Nanobody recognition of Coenzyme PQQ synthesis D

The target is Coenzyme PQQ synthesis D from Caldicellulosiruptor, possibly a single domain of it.

Target sequence: MFKKNEFINVRQETEEEYIFFNTKTGETFLLNDIGYIIFECALKSMSMSDLVKNVCQKTNDDIEVANKTIENFIKILLEKNILIQGDTKE

Starting nanobody, numbered sequentially along the chain: QVQLVESGGGLVQAGGSLRLSCAASGSSISTADAGWYRQAPGKQRELVAAISSDGITNYADSVKGRFTISRDNAKNTVYLQMNSLKPGDTAVYYCNLIYNGIFLGDLYWGQGTQVTVSS

Co-folded model of the target and the binder:
């Protein structure tokens, strides 16, 4: 469904901090542990509902409360060119 | 586009003082966390001082009592007052800003300013 932009390099700084660096633009982002979980789930998921389910399993969040927040964050990752839209989606 | 420009570095004798400035453009710093880091030749970059958007400060042990971080949101600027400087404070000093969202913060760095403390 989604792919990582090939120019994004990821480095874990601490247990709860991840640096995402765009080698083409020089843009730098700091993701917390939950943000990183959402990013990784996006790479593995076949649909948005599958993504939300996987995130909630890893975070123990209420799926219904978290759904819109996760969807909005995926839009942010796309806008910042961290994620790229994949071939197909549901 | 946020850009950071450090200034105020230079050569100073031990025991002297310098005030570093980090002027931001492209966005207000009022919601950002800010920090000063330094890197001496052959060493890793280390945190010197940090200040949250609501004013909570944190300092490296090596600078406590000598350095003060502050922010002036109206001037869009972060400061580092460095007193009682020692030769061991010699480094390139970098400021950063982090604009935190719920899961992701936009991280910006300046290009650095050289501080050299002579004995």
């Amino acid at each position: 469904m989604f792919k990582k932009n090939e120019f994004i390099n990821v480095r874990q700084e601490t247990e709860e901090e991840y640096i995402f660096f765009n080698t083409k633009t020089g843009e730098t982002f700091l993701l917390n542990d939950i943000g990183y979980i959402i990013f990784e789930c996006a790479l593995k998921s076949m649909s948005m509902s599958d993504l939300v389910k996987n995130v909630c399993q890893k975070t123990n969040d209420d799926i219904e409360v978290a759904n819109k927040t996760i969807e909005n964050f995926i839009k942010i990752l796309l806008e910042k060119n961290i994620l790229i839209q994949g071939d197909t989606k549901e | 586009q946020v850009q950071l420009v450090e200034s105020g570095g230079g050569l100073v004798q031990a025991g002297g003082s310098l005030r570093l400035s980090c002027a931001a453009s492209g966005s207000s710093i009022s919601t950002a966390d800010a920090g000063w880091y330094r890197q001496a030749p052959g060493k890793q970059r280390e945190l010197v001082a940090a200040i949250s958007s609501d004013g909570i400060t944190n300092y490296a042990d090596s600078v406590k009592g000598r350095f003060t971080i502050s922010r002036d949101n109206a001037k869009n600027t972060v400061y580092l007052q460095m007193n009682s400087l020692k030769p061991g404070d010699t480094a390139v000093y970098y400021c950063n800003l982090i604009y935190n969202g719920i899961f992701l913060g936009d991280l910006y760095w300046g290009q650095g300013t050289q501080v050299t403390v002579s004995s």

All structures and changes in binding described here are computed predictions, not measurements.

1. When F103R, L104N, G105D and L107M are applied, contact with the target should weaken sharply. In the starting binder's CDR3 loop, Phe103 packs against the target's Ile34, Gly35, Ile38, Thr69 and Phe73, and Leu104 against its Phe29, Leu31, Phe73 and Lys80. Binder residues 103, 105 and 107 form backbone hydrogen bonds with the target's Asn32, Leu30 and Thr28, respectively. The mutant cannot be placed reliably, plausibly because polar groups replace greasy ones on a largely nonpolar surface.

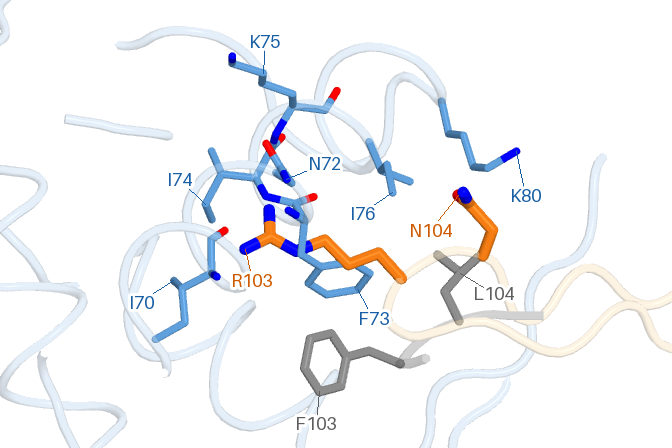
F103R and L104N overlaid on the earlier pose near target Phe73, Ile76 and Lys80, with old side chains gray, new ones orange and target residues blue. These views use one predicted model apiece and draw its polar contacts as dashes; some don't hold up in repeat predictions, and the text doesn't count them.

2. In the G105F, L107I mutant, the binder's predicted hold on the target is weaker. Both positions bond to a target strand in the incumbent, and the mutant's pose is uncertain. A bulky ring or a branch close to the backbone may disturb that pairing.

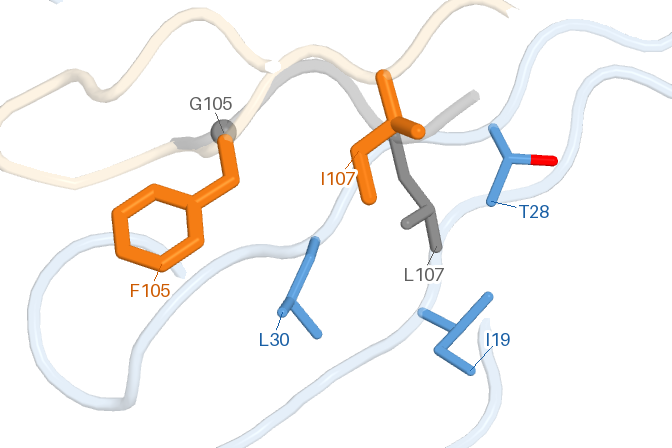
G105F and L107I with target Ile19, Thr28 and Leu30.

3. Where F103L, L104E, D106Y and L107Q are made, the computed affinity drops steeply. No dependable pose emerges. The mutations shrink the binder's Phe103, put a charge at the hydrophobic 104 site, and remove Asp106, which lies against the target's Phe29 and forms a salt bridge with its Lys80. Any of these could contribute.

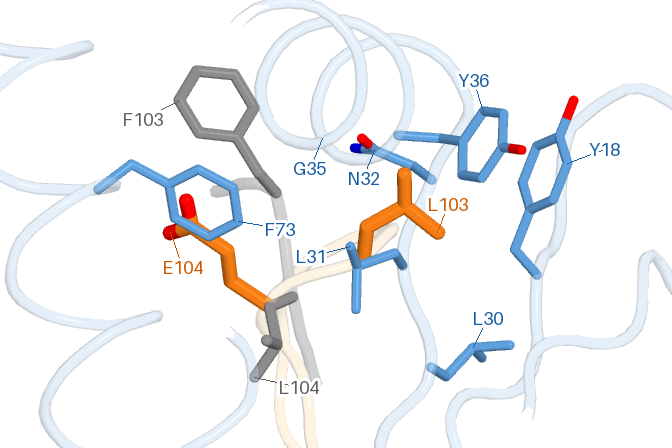
F103L and L104E overlaid on the earlier pose near target Leu31, Asn32 and Phe73.

4. From what the model says, L104M with L107F likely diminishes binding a great deal. Both mutations preserve hydrophobic character, yet the binding geometry is unresolved. The incumbent's Leu107 rests on the target's Thr28, where a ring may fit poorly, but the two effects cannot be separated here.

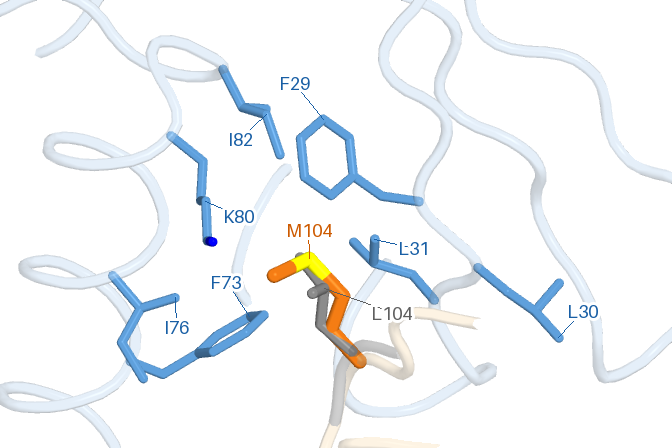
L104M among target Phe29, Leu31, Phe73 and Ile82.

5. The L104I, L107P mutant's predicted affinity probably sinks far below the incumbent's. The model finds no convincing arrangement. Proline lacks an amide hydrogen and restricts the chain, so it could disrupt the backbone pairing of binder position 107 with the target's Thr28.

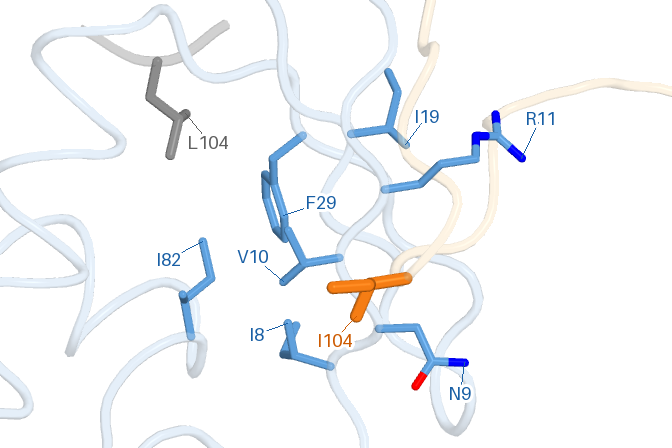
L104I overlaid on the earlier pose near target Ile19, Phe29 and Ile82.

6. Under L104I and G105S, interaction with the target is predicted to be favoured. The binder's Ile104 keeps leucine's partners, Phe29, Leu31, Phe73 and Lys80, and its Ser105 keeps the backbone bond to target Leu30. These unchanged contacts do not explain the gain. Isoleucine's acceptance here does point to proline as the likely liability in mutant 5. This design becomes the incumbent.

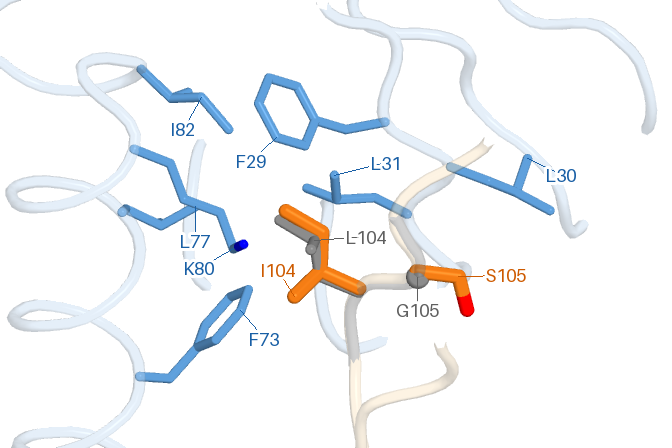
L104I and G105S with target Phe29, Leu30, Leu31 and Phe73.

7. When I102H, F103L, I104T and L107D are applied, the modelled association should weaken greatly. The incumbent's Ile102 backbone bonds to the target's Asn32, and its Leu107 packs on Thr28 and Leu30. The mutant has no trustworthy pose, perhaps because smaller or more polar side chains at 103, 104 and 107 bury less nonpolar surface.

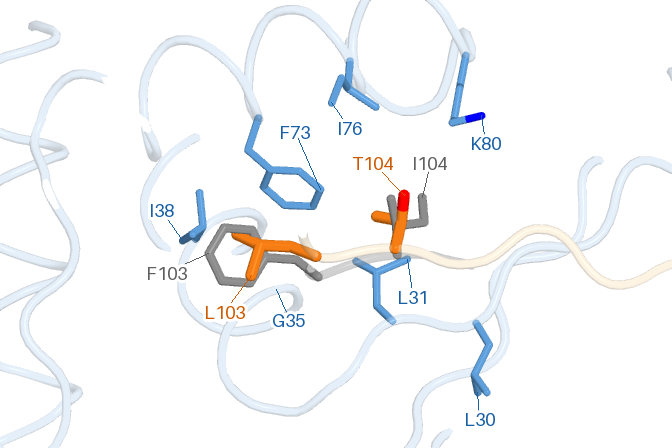
F103L and I104T overlaid on the earlier pose near target Leu31, Ile38 and Phe73.

8. In the F103G, I104M, S105V, L107R mutant, the computed hold on the target is much weaker. Its placement is doubtful. Glycine removes the entire binder side chain that lies against the target's helices, a likely cost, although valine and arginine also alter the positions paired with its strand.

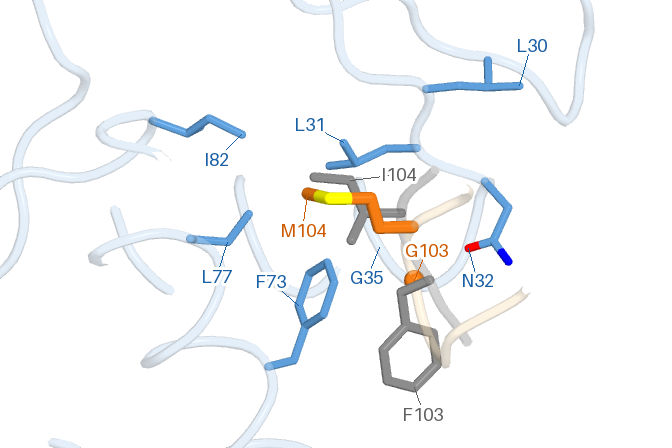
I104M and F103G near target Leu31, Gly35 and Phe73.

9. Where F103W and S105F are made, predicted affinity falls a long way. The binder no longer settles into a clear pose. Tryptophan may be too large for the site beside the target's Gly35, while phenylalanine at 105, also present in mutant 2, may crowd the strand at Leu30.

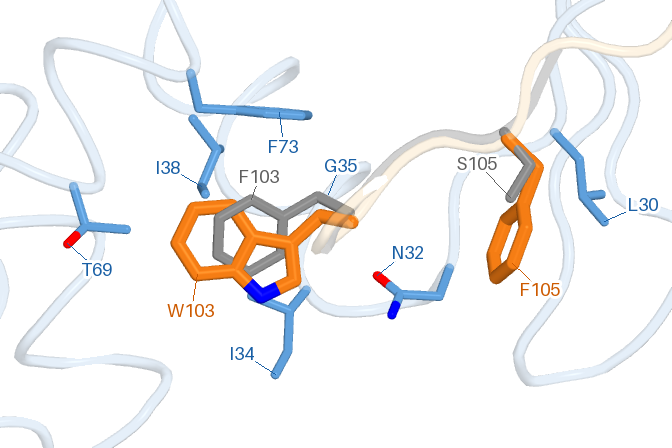
F103W and S105F with target Leu30, Gly35, Ile38 and Phe73.

10. From what the model says, F103K with S105D likely reduces binding severely. No reliable complex results. Lysine would bring a charge among the target's Ile34, Ile38 and Phe73, where shedding water is probably costly, and aspartate adds another beside the backbone bond to Leu30.

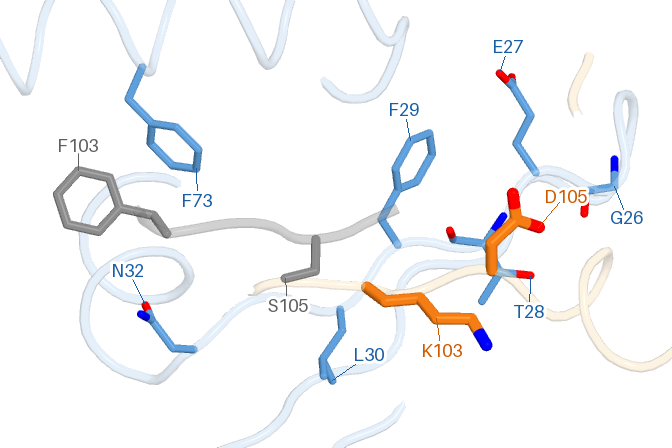
F103K and S105D overlaid on the earlier pose near target Phe29, Leu30 and Asn32.

11. The I56R, I102R, I104M, D106E mutant's predicted affinity probably rises above the incumbent's. The binder's Arg102 retains the backbone bond to Asn32 and adds a salt bridge with the target's Asp61. Met104 still packs on Phe29, Leu31 and Phe73 but trades Lys80 for Ile82. The longer Glu106 keeps aspartate's contacts and also packs against Lys80. Position 56, in CDR2, has no lasting contact before or after. Better charge pairing and nonpolar fit may both help, and methionine's acceptance casts suspicion on L107F in mutant 4. All four mutations are carried forward.

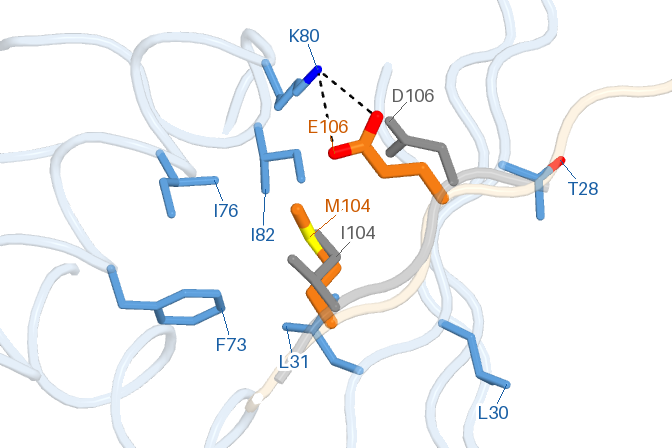
I104M and D106E with target Leu31, Phe73, Lys80 and Ile82.

12. Under R102H, F103Y, S105D and E106G, interaction with the target is expected to be strongly disfavoured. The backbone bonds at binder positions 102, 103 and 105 survive, and Tyr103 meets the same target residues as phenylalanine. However, His102 loses the salt bridge to Asp61, and Gly106 loses the one to Lys80, merely grazing Thr28 and Phe29. These losses could explain the decline, though the added hydroxyl and carboxylate may share the blame.

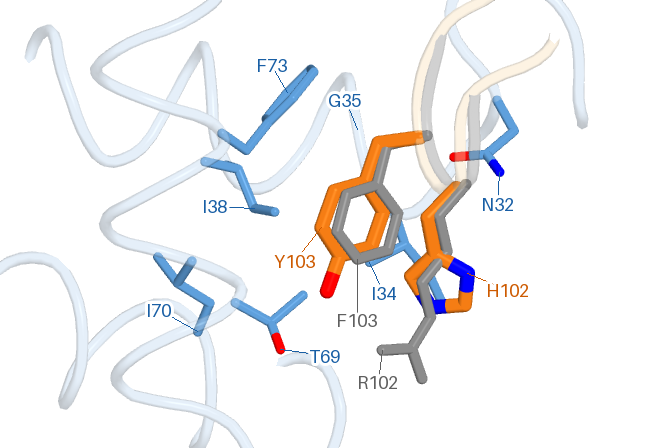
F103Y and R102H with target Asn32, Ile34, Thr69 and Phe73.

13. When I98K and Y108F are applied, the modelled association should strengthen. The binder's Ile98 has no steady contact in the incumbent, and Lys98 only brushes the target's Leu30. Phe108 gives up tyrosine's faint contacts with Glu27 and Lys80. Elsewhere, the binder's Arg102 gains packing on Thr69, while its Glu106 stops packing on Lys80, keeps that salt bridge, and approaches the like-charged Glu27. These mixed shifts offer no clear explanation. The mutant becomes the incumbent.

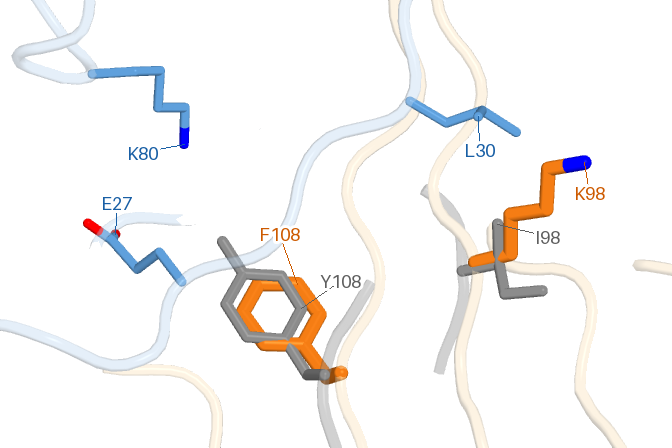
Y108F and I98K with target Glu27, Leu30 and Lys80.

14. In the F103A, S105T, E106K, L107F mutant, the predicted hold on the target is far weaker. The pose is again indeterminate. Alanine would leave the site of the binder's Phe103 mostly empty, and Lys106 would face the target's Lys80 with the same charge, either of which could be damaging.

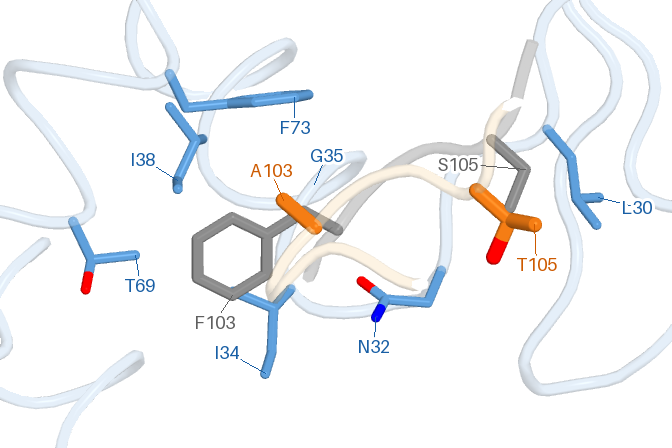
F103A and S105T with target Leu30, Ile34, Ile38 and Phe73.

15. Where S105R and E106L are made, computed affinity declines substantially. The binder's Arg105 keeps its backbone bond, packs on target Leu30 and gains a salt bridge with Glu17. Leu106 stays against Phe29 and ends the repulsion with Glu27, but cannot pair with Lys80. The binder's Met104 also loses contact with Ile82. The new contacts apparently fail to repay these losses.

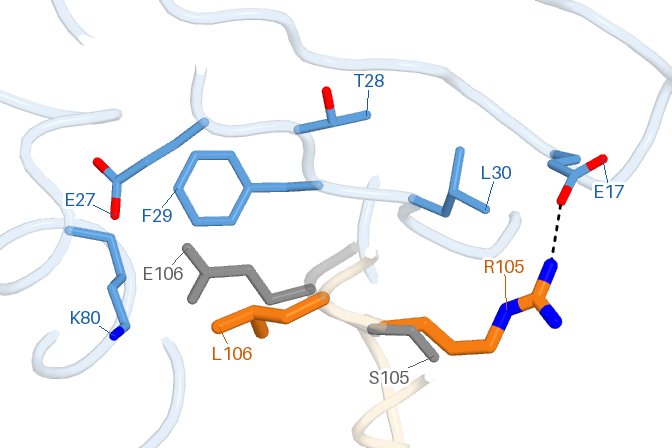
E106L and S105R with target Glu17, Phe29, Leu30 and Lys80.

16. From what the model says, combining R102H, F103T, M104Y and E106N likely impairs binding heavily. The mutant cannot be positioned with confidence. It replaces both of the binder's central hydrophobic side chains and removes the charge facing the target's Lys80, so several causes are plausible.

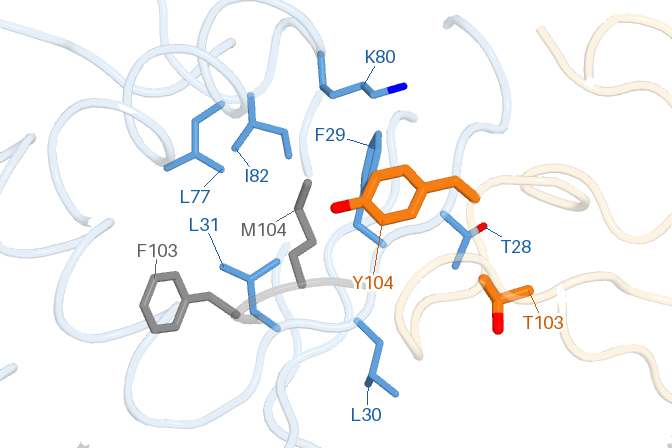
M104Y and F103T overlaid on the earlier pose near target Phe29, Leu31 and Ile82.

The best design overall is mutant 13, which carries I56R, I98K, I102R, L104M, G105S, D106E and Y108F. It is predicted to bind far better than the starting nanobody, with moderate confidence in its interface.

Final sequence: QVQLVESGGGLVQAGGSLRLSCAASGSSISTADAGWYRQAPGKQRELVAAISSDGRTNYADSVKGRFTISRDNAKNTVYLQMNSLKPGDTAVYYCNLKYNGRFMSELFWGQGTQVTVSS

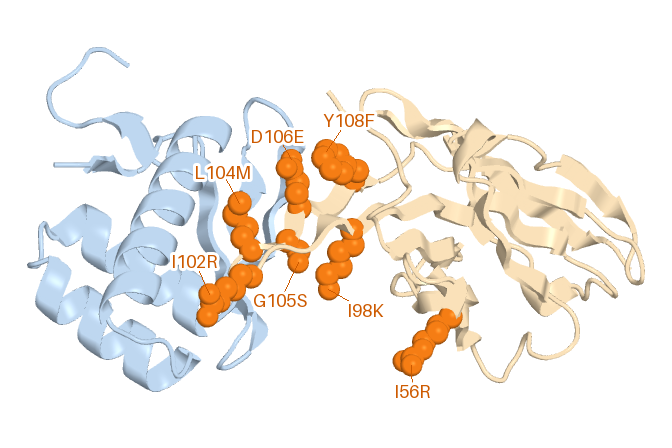
The final complex, with the target pale blue, the binder pale orange and side chains that differ from the start as orange spheres.

The predictions favour a binder whose CDR3 residues 102 to 107 run along the target's strand and adjoining loop, with backbone bonds to Thr28, Leu30 and Asn32. They favour phenylalanine at 103, against the target's Ile34, Gly35, Ile38, Thr69 and Phe73, and an aliphatic or methionine side chain at 104, against Phe29, Leu31 and Phe73. Position 105 does best small, as serine or glycine, 106 as an acid paired with Lys80, and 107 as leucine. Arginine suits 102, where it packs on Thr69, although its salt bridge to Asp61 is not a steady feature of the final model.

The predictions argue against replacing the binder's Phe103 or Leu107, putting polar groups at 104, adding bulk or charge at 105, and removing the acid at 106. Because every mutant combines mutations, these preferences are inferred from patterns rather than isolated effects.